# Side-chain changes in a minibinder against a Planctomycetia nuclease

Target nuclease, possibly a single domain: MPTATEAALQQASAGLLYQSETDAPWEVVAWASATGTPSAPEVKRLGRHRAAGAEAEVQSLDEFFAPLTIDQDWYGDEEKAIAQKYRDLLAVITQHLTSPTVVKVGTRKVTVYVVGAAAEGGWAGIKTKAVET

Starting minibinder, 76 residues: SKAEREALEARDKELRFELEYLKYPMRVVNRYLDRLQKQRRKDREKIQKLKEAREKLDRQIERVERKLRANRRAMQ

Computed backbone of the complex, before any changes:
């Protein structure tokens, strides 16, 4: 049974693709036994990133979401709808998660986590895959 | 020195963020352009089909006009 936090994240991220060099959906993650403020080493461990050269880096929530949440003046209806979904998703993240943190694992093929502490205990969040150059 | 390396690493992270901030809207614009180009190709194909239909109708109209003139001559 998903928690209320997990359900809110699923609903807010459903159908949304993260656009990098490839498109990828967002997936809900939850780590019931995790405690404290999310950290890059612990997210890497819990996400089971054991490959050599897998490095983890923290990015601020605001920096990560900035390009996703801004309507450019040349945006059409489709682009505005996607940006609105990201604004709604960001609101759900800040409402339901304590100390939400962006953790990126990898260098060219990157797994992006947005995780925080949930009121139900443990950590909850979302992840996607990106290809970056 | 260690301080110089740390400064370069901090600058690297700042520049990578700046690229990310610019590359996302660049990808969005490129996808929008791709959509528009696909629509242009579809429009060009439709225009060609309409030109062919117009030529066919012109020939049909010409044939009927000839029949009409011939019938009118027979009425006189």
């Amino acid at each position: 049974m998903p928690t209320a936090t997990e359900a809110a994240l699923q609903q807010a991220s459903a159908g949304l693709l993260y656009q990098s060099e490839t498109d990828a959906p967002w997936e809900v993650v939850a780590w019931a036994s995790a405690t404290g403020t999310p950290s890059a080493p612990e997210v890497k461990r819990l996400g089971r990133h054991r490959a050599a050269g897998a490095e983890a880096e923290v990015q601020s929530l605001d920096e990560f979401f900035a390009p996703l949440t801004i309507d450019q003046d040349w945006y059409g209806d489709e682009e505005k709808a996607i940006a609105q979904k990201y604004r709604d998703l960001l609101a759900v993240i800040t409402q339901h998660l304590t100390s939400p943190t962006v953790v990126k694992v990898g260098t060219r093929k990157v797994t992006v986590y947005v995780v925080g502490a949930a009121a139900e205990g443990g950590w909850a969040g979302i992840k996607t895959k990106a290809v970056e150059t | 020195s260690k301080a110089e390396r740390e400064a370069l690493e901090a600058r690297d992270k700042e520049l990578r963020f700046e690229l990310e901030y610019l590359k996302y809207p660049m990808r969005v614009v490129n996808r929008y352009l791709d959509r528009l180009q696909k629509q242009r190709r579809k429009d060009r194909e439709k225009i060609q089909k309409l030109k062919e239909a117009r030529e066919k109708l012109d020939r049909q109209i010409e044939r009927v006009e000839r029949k009409l003139r011939a019938n009118r001559r027979a009425m006189q």

The target site combines a strand surface (Q19, D23, E57 to Q59, K104), helices (E63 to L68, E78 to Y86) and loops (S20, E21, Q72 to G76, E132, T133). It is largely acidic, with nonpolar patches around P67 and W74. The binder initially meets it with helix 1, from K13 to R35.

All structures and binding outcomes here are computed, not measured. Mutations always refer to the binder, and each mutant is built on and compared with the current lead, at first the starting design.

## Along helix 1

The mutant F17L/R31Y has lower predicted affinity. In the current lead, F17 rests against target E63, while R31 hydrogen-bonds to target Q19 and S20 and forms a salt bridge with D23. Tyrosine cannot supply that charge, but the mutant has no reliable modelled pose, so its contacts are unknown.

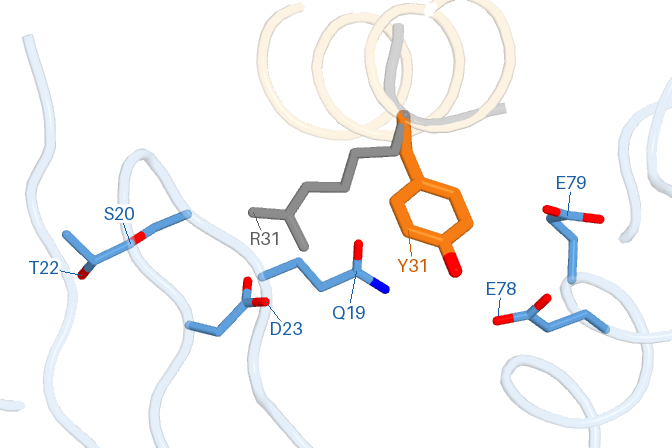
R31Y, with the mutant laid onto the earlier pose, near target Q19, S20 and D23 (old side chain gray, new orange, target blue). Each close-up shows one of several predicted models, with close polar atoms joined by dashes; some don't hold up in repeat predictions, and the text doesn't count them.

With F17L/Y24F, predicted affinity is again lower. Binder Y24 normally lies on target P67 and L68, and phenylalanine keeps its ring but drops the hydroxyl. The complex is too uncertain to interpret, and the shared F17L may contribute to both losses.

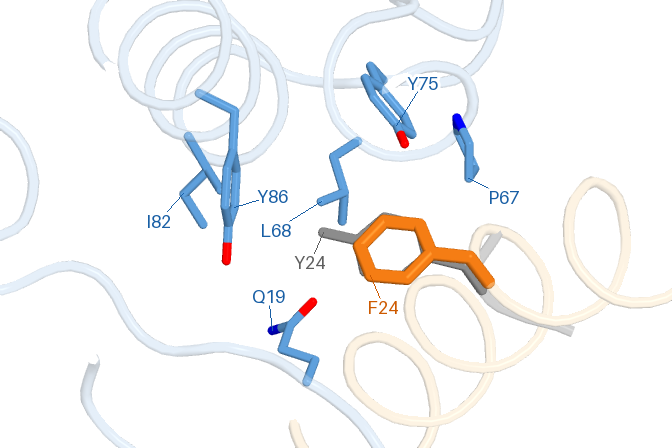
Y24F beside target Q19, P67, L68 and Y86.

R16K/Y21H/P25V also lowers predicted affinity. The mutations alter the binder's salt bridge to target E57, the ring covering target A66, P67 and I70, and a proline at the fringe of target Q72 and W74. Without a dependable pose, their effects cannot be separated.

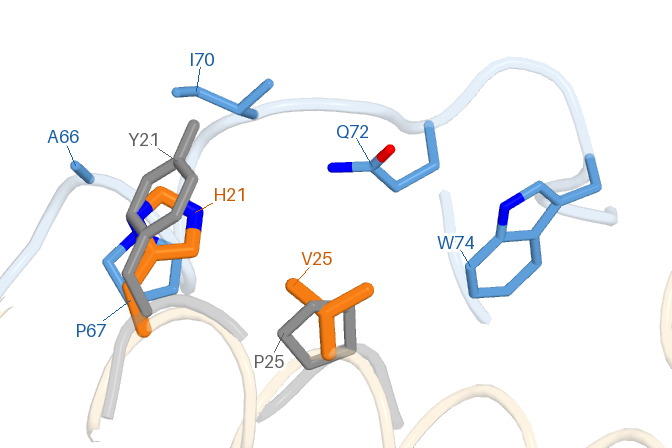
Y21H and P25V near target A66, P67, I70, Q72 and W74.

Predicted affinity is higher for V28M/V29A, which becomes the current lead. V28 touched target W74 and Y75; the longer, flexible methionine contacts W74, E79 and I82. A29 still meets W74, and binder R35 settles against target E78, although R31 loses its bond to the target S20 backbone. Greater reach at 28 and less bulk at 29 may suit the tryptophan's surroundings.

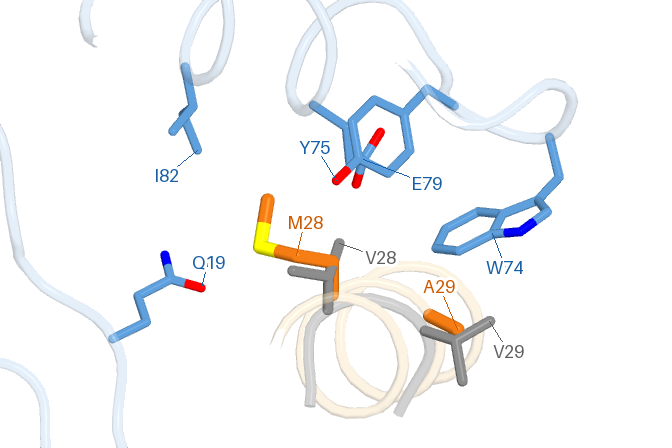
V28M and V29A with target W74, Y75, E79 and I82.

Y24T/R35M gives much lower predicted affinity. It removes both the ring over target P67 and L68 and the charge paired with target E78 and E79. Either loss could matter, and the mutant cannot be placed with confidence.

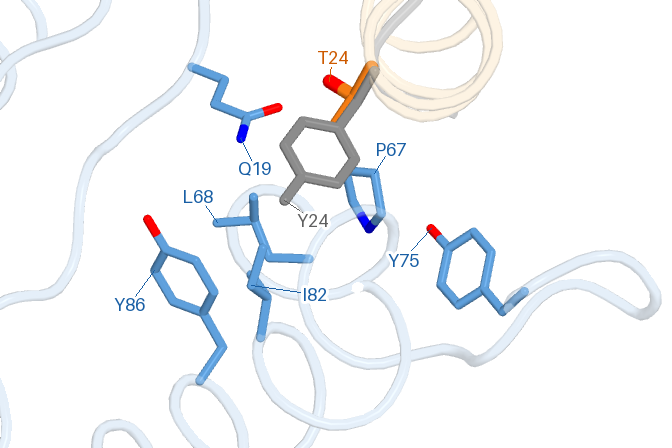
Y24T near target P67, L68, Y75 and Y86.

For E14Q/P25L/Y32R, predicted affinity is about unchanged, and the current lead stays. Y32 lay against target G76 and E79; arginine forms a salt bridge with E79 and a hydrogen bond to the W74 backbone. L25 keeps proline's contact with target Q72, and Q14 only grazes target E63. Binder Y21 loses target I70 and M28 loses I82, perhaps offsetting the polar gains.

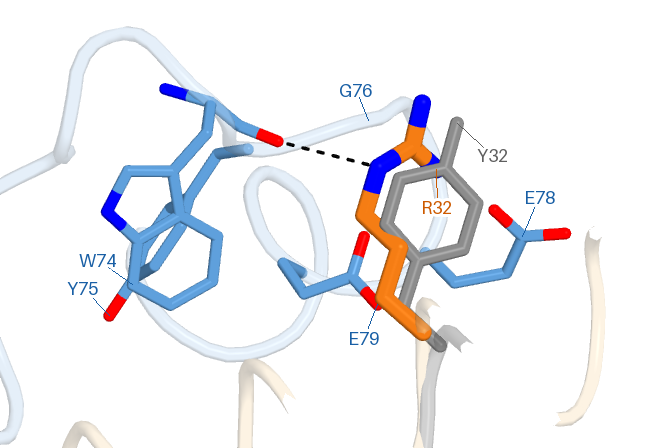
Y32R with target W74, G76, E78 and E79.

## The target's P67 patch and its flanks

Predicted affinity falls sharply with Y21F/Y24L. Both tyrosines bordered target P67, and both replacements remain hydrophobic, which suggests that nonpolar character alone is insufficient here. No trustworthy pose shows whether shape or a hydroxyl is what is missing.

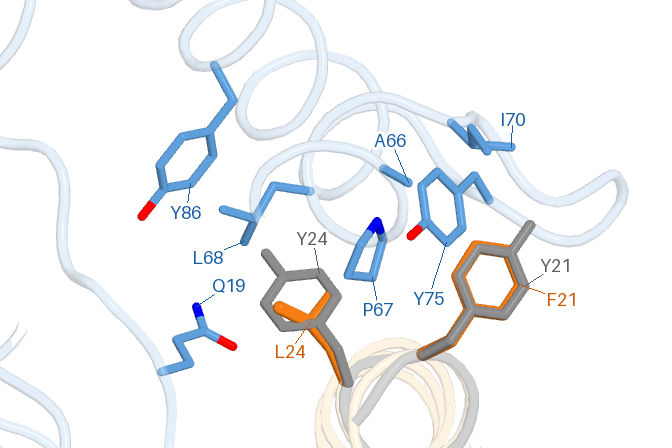
Y21F and Y24L around target A66, P67, L68 and I70.

K13A/M28L/Y32L has lower predicted affinity. Alanine gives up K13's contact with target E57 and its hydrogen bond to the V58 backbone. L28 touches target Y75 instead of W74, E79 and I82, while L32 meets W74 instead of G76 and E79. These shorter side chains appear to leave both ends of the interface less well held.

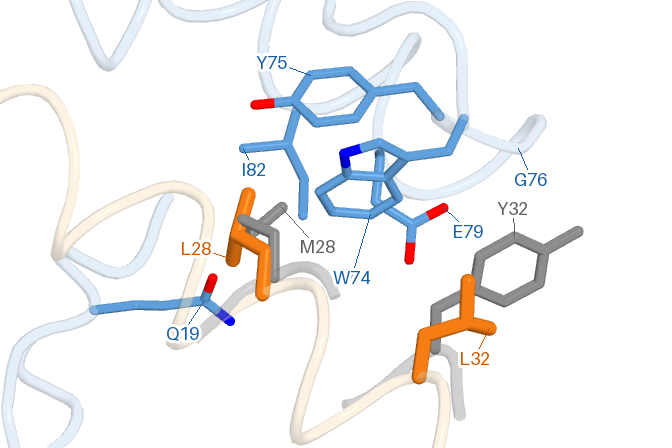
M28L and Y32L among target W74, Y75, G76, E79 and I82.

Y21N/R35F brings a large drop in predicted affinity. A small polar group replaces the ring over target A66, P67 and I70, and an uncharged ring replaces the partner of target E78 and E79. The binding mode is unresolved, but this is another large loss involving R35.

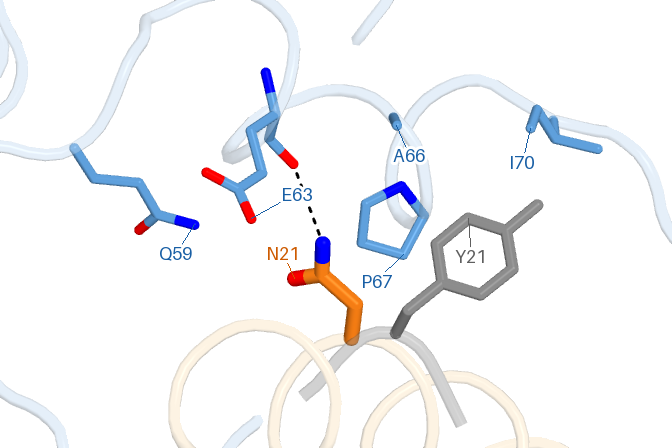
Y21N near target A66, P67 and I70.

With F17D/P25L, predicted affinity is lower and the pose uncertain. P25L, beside target Q72, was tolerated in an earlier combination, so suspicion falls on F17D. Aspartate removes the ring and would put negative charge next to target E63.

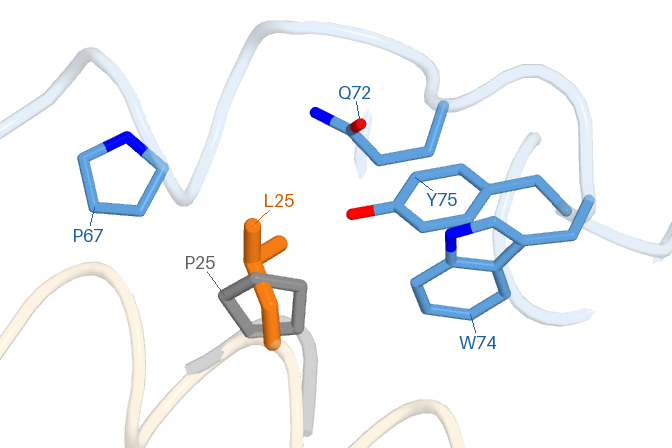
P25L near target P67, Q72 and W74.

The mutant R16K/Y21V/M28N is also lower in predicted affinity. K16 only brushes target E57, without arginine's salt bridge, and V21 scarcely reaches target P67. N28 retains target W74 and E79 and hydrogen-bonds to Y75, but loses I82. The new bond apparently does not compensate.

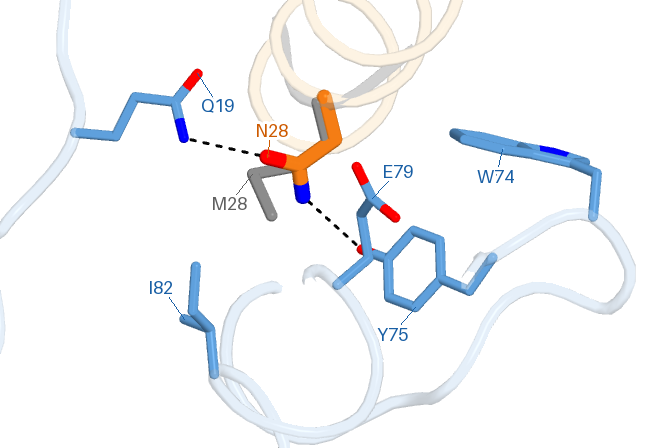
M28N with target W74, Y75, E79 and I82.

Much lower predicted affinity follows F17L/E20M/R35Y. Besides changing the ring at target E63, it removes the charges behind binder E20's salt bridge to target K104 and R35's bridges to E78 and E79. Lost charge pairing is a plausible cause, though no credible pose confirms it.

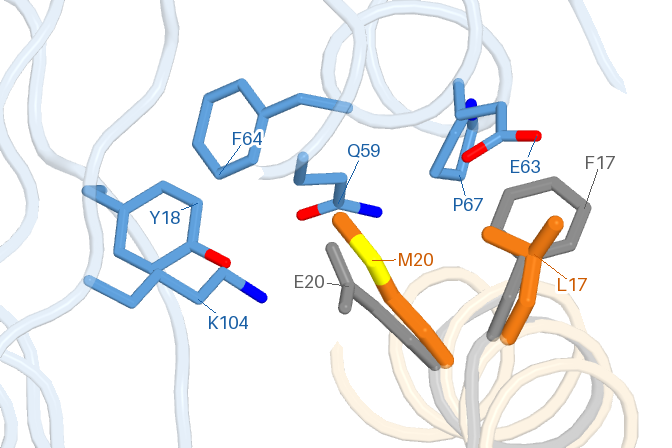
F17L and E20M near target Q59, E63, P67 and K104.

## The target's Q19 region and W74 loop

Y24F/R31L lowers predicted affinity. F24 keeps target P67 and L68 and adds Q19, so the ring can sit there without its hydroxyl. L31 still touches target Q19 but loses arginine's hydrogen bond to it and the salt bridge to D23, making this the likelier cost.

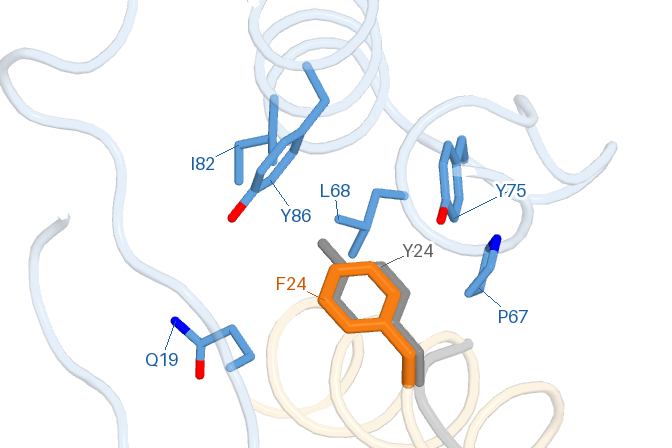
Y24F with target Q19, P67 and L68.

Predicted affinity is lower for R27T/A29I too. R27 hydrogen-bonded to the backbone of target Q19 and S20, which the short threonine hardly reaches. I29 still contacts target W74, but binder M28, R31 and Y32 lose contacts with target I82, Q19 and G76, respectively. The branched isoleucine may be nudging the helix away.

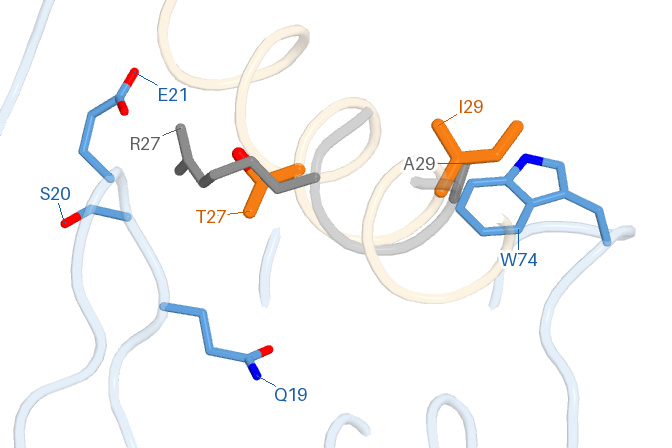
R27T and A29I with target Q19, S20, E21 and W74.

Y21A/P25L/Y32R has higher predicted affinity and becomes the current lead. A21 keeps only target P67 of the tyrosine's partners, and L25 stays against target Q72. R32 bonds to the target W74 backbone and forms salt bridges with E78 and E79, while binder F17 gains target E57, Q59 and K104. P25L and Y32R gave no net gain alongside E14Q, so the small residue at 21 may let the helix seat better, though it is never tested alone.

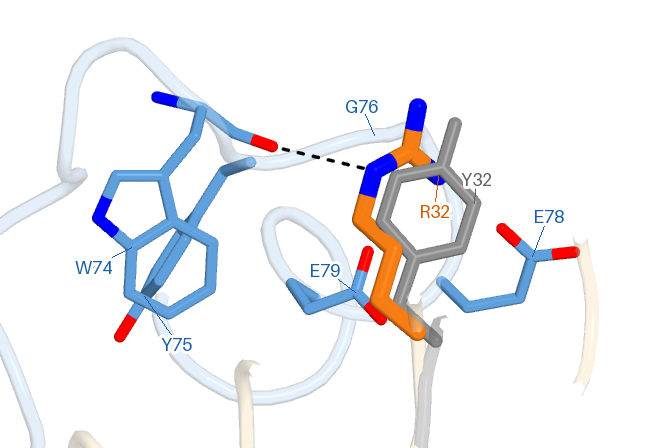
Y32R beside target W74, Y75, E78 and E79.

## Helix 2 and neighboring helix 1 positions

With K23R/L50V, predicted affinity is much higher, and this mutant takes over as the current lead. K23 bonded to the backbone of target T133, and R23 also hydrogen-bonds to that residue. On helix 2, V50 lightly touches target W74, where leucine had no steady contact. Binder K49 now lies against target D73 and bonds to its backbone, and M28 gains target Y75. Helix 2 may approach the loop more closely, but neither mutation can be credited individually.

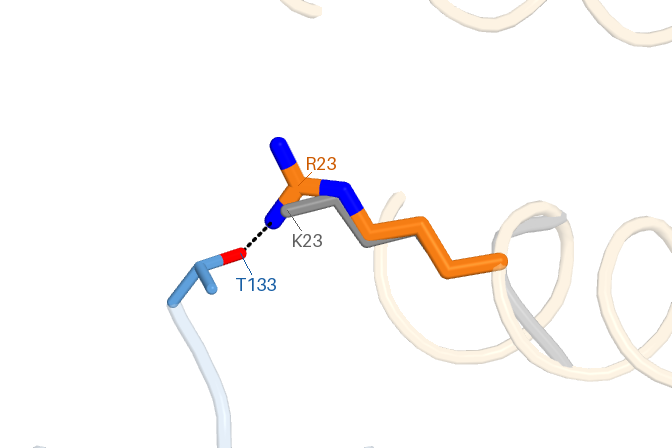
K23R beside target T133.

R27Q/K49E leaves predicted affinity essentially the same and is not carried forward. Q27 preserves the hydrogen bond to the target S20 backbone, suggesting that a sufficiently long donor can serve without a charge. E49 keeps target W74 but loses D73, so the D73 contact alone seems unlikely to explain the preceding gain.

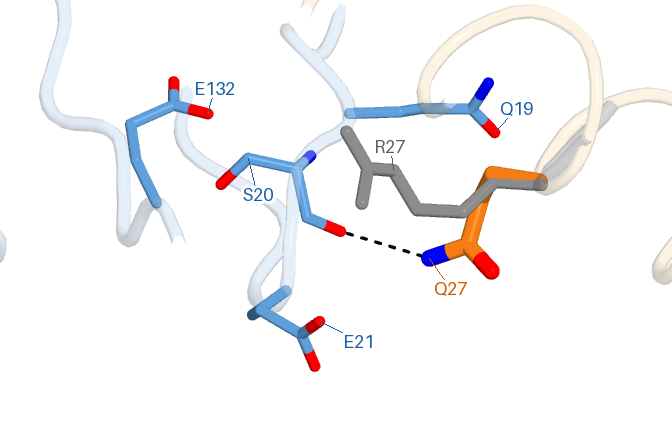
R27Q near target Q19, S20 and E21.

Predicted affinity is far lower for Y24K/A29W, and the binder adopts a different pose. Y24 covered target Q19, P67 and L68, whereas lysine retains only P67. W29 touches target W74 and E79, where alanine met just W74. Losing one ring and inserting another in a tight space could each displace the helix.

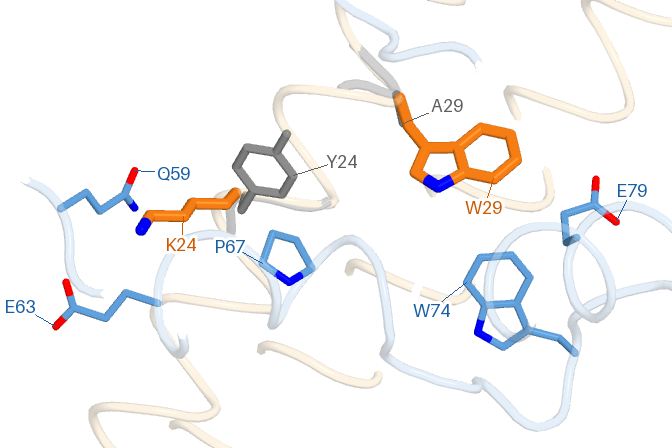
Y24K and A29W, with the old binder laid onto the new pose, near target E63, P67, W74 and E79.

M28R/R32H/L57I makes little difference to predicted affinity and is not retained. R28 keeps target W74 and I82 and trades Y75 and E79 for a hydrogen bond to Q19, a bond binder R31 loses. H32 gives up the salt bridge to target E79 but bonds to the W74 and G76 backbones. Binder residue 57 remains marginal to target W74. Gains and losses appear to balance.

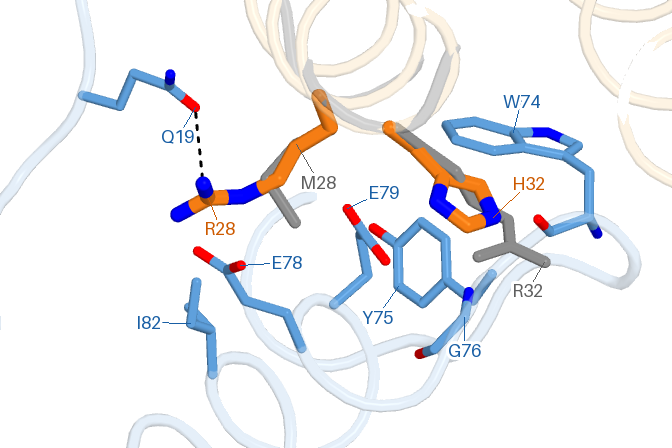
M28R and R32H with target Q19, W74, G76, E79 and I82.

## The interface as a whole

The best design carries Y21A, K23R, P25L, V28M, V29A, Y32R and L50V. Its predicted affinity is much higher than that of the start, and its interface is modelled with confidence.

Final sequence: SKAEREALEARDKELRFELEALRYLMRMANRRLDRLQKQRRKDREKIQKVKEAREKLDRQIERVERKLRANRRAMQ

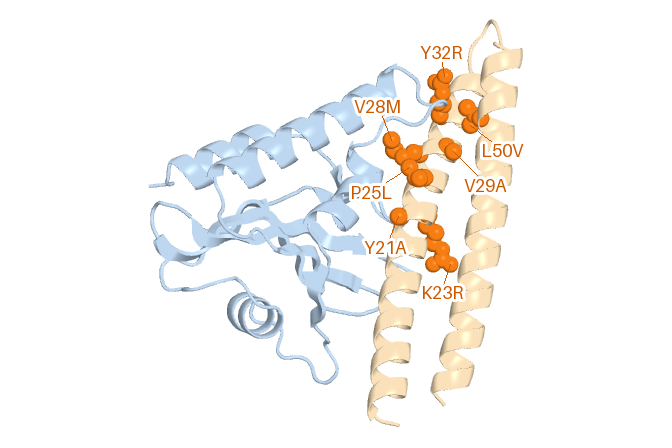
The final complex, with the target pale blue, the binder pale orange and side chains that differ from the start as orange spheres.

The predictions favor a helix with an aromatic center and charged partners along the acidic site. Binder F17 lies across target E57, Q59, E63 and K104, and Y24 covers Q19, P67 and L68. Binder R16, R31 and R35 pair with target E57, D23 and E79, respectively, while E20 pairs with K104 and K13 bonds to the V58 backbone. Every mutant altering these positions has lower predicted affinity, most markedly when R35 is involved, although each carries other mutations too.

Around target W74, the predictions favor a long side chain at binder 28 that reaches I82, alanine at 29, and arginine at 32, with histidine tolerated in one combination. Alanine at 21 with leucine at 25, and arginine at 23 with valine at 50, belong to favorable sets whose individual contributions remain unresolved. Position 27 appears to need a donor long enough to reach the target S20 backbone.

The changes to avoid, on these predictions, are removing the rings at 17 and 24, neutralizing 31 or 35, placing an acid near target E63, and adding bulk at 29.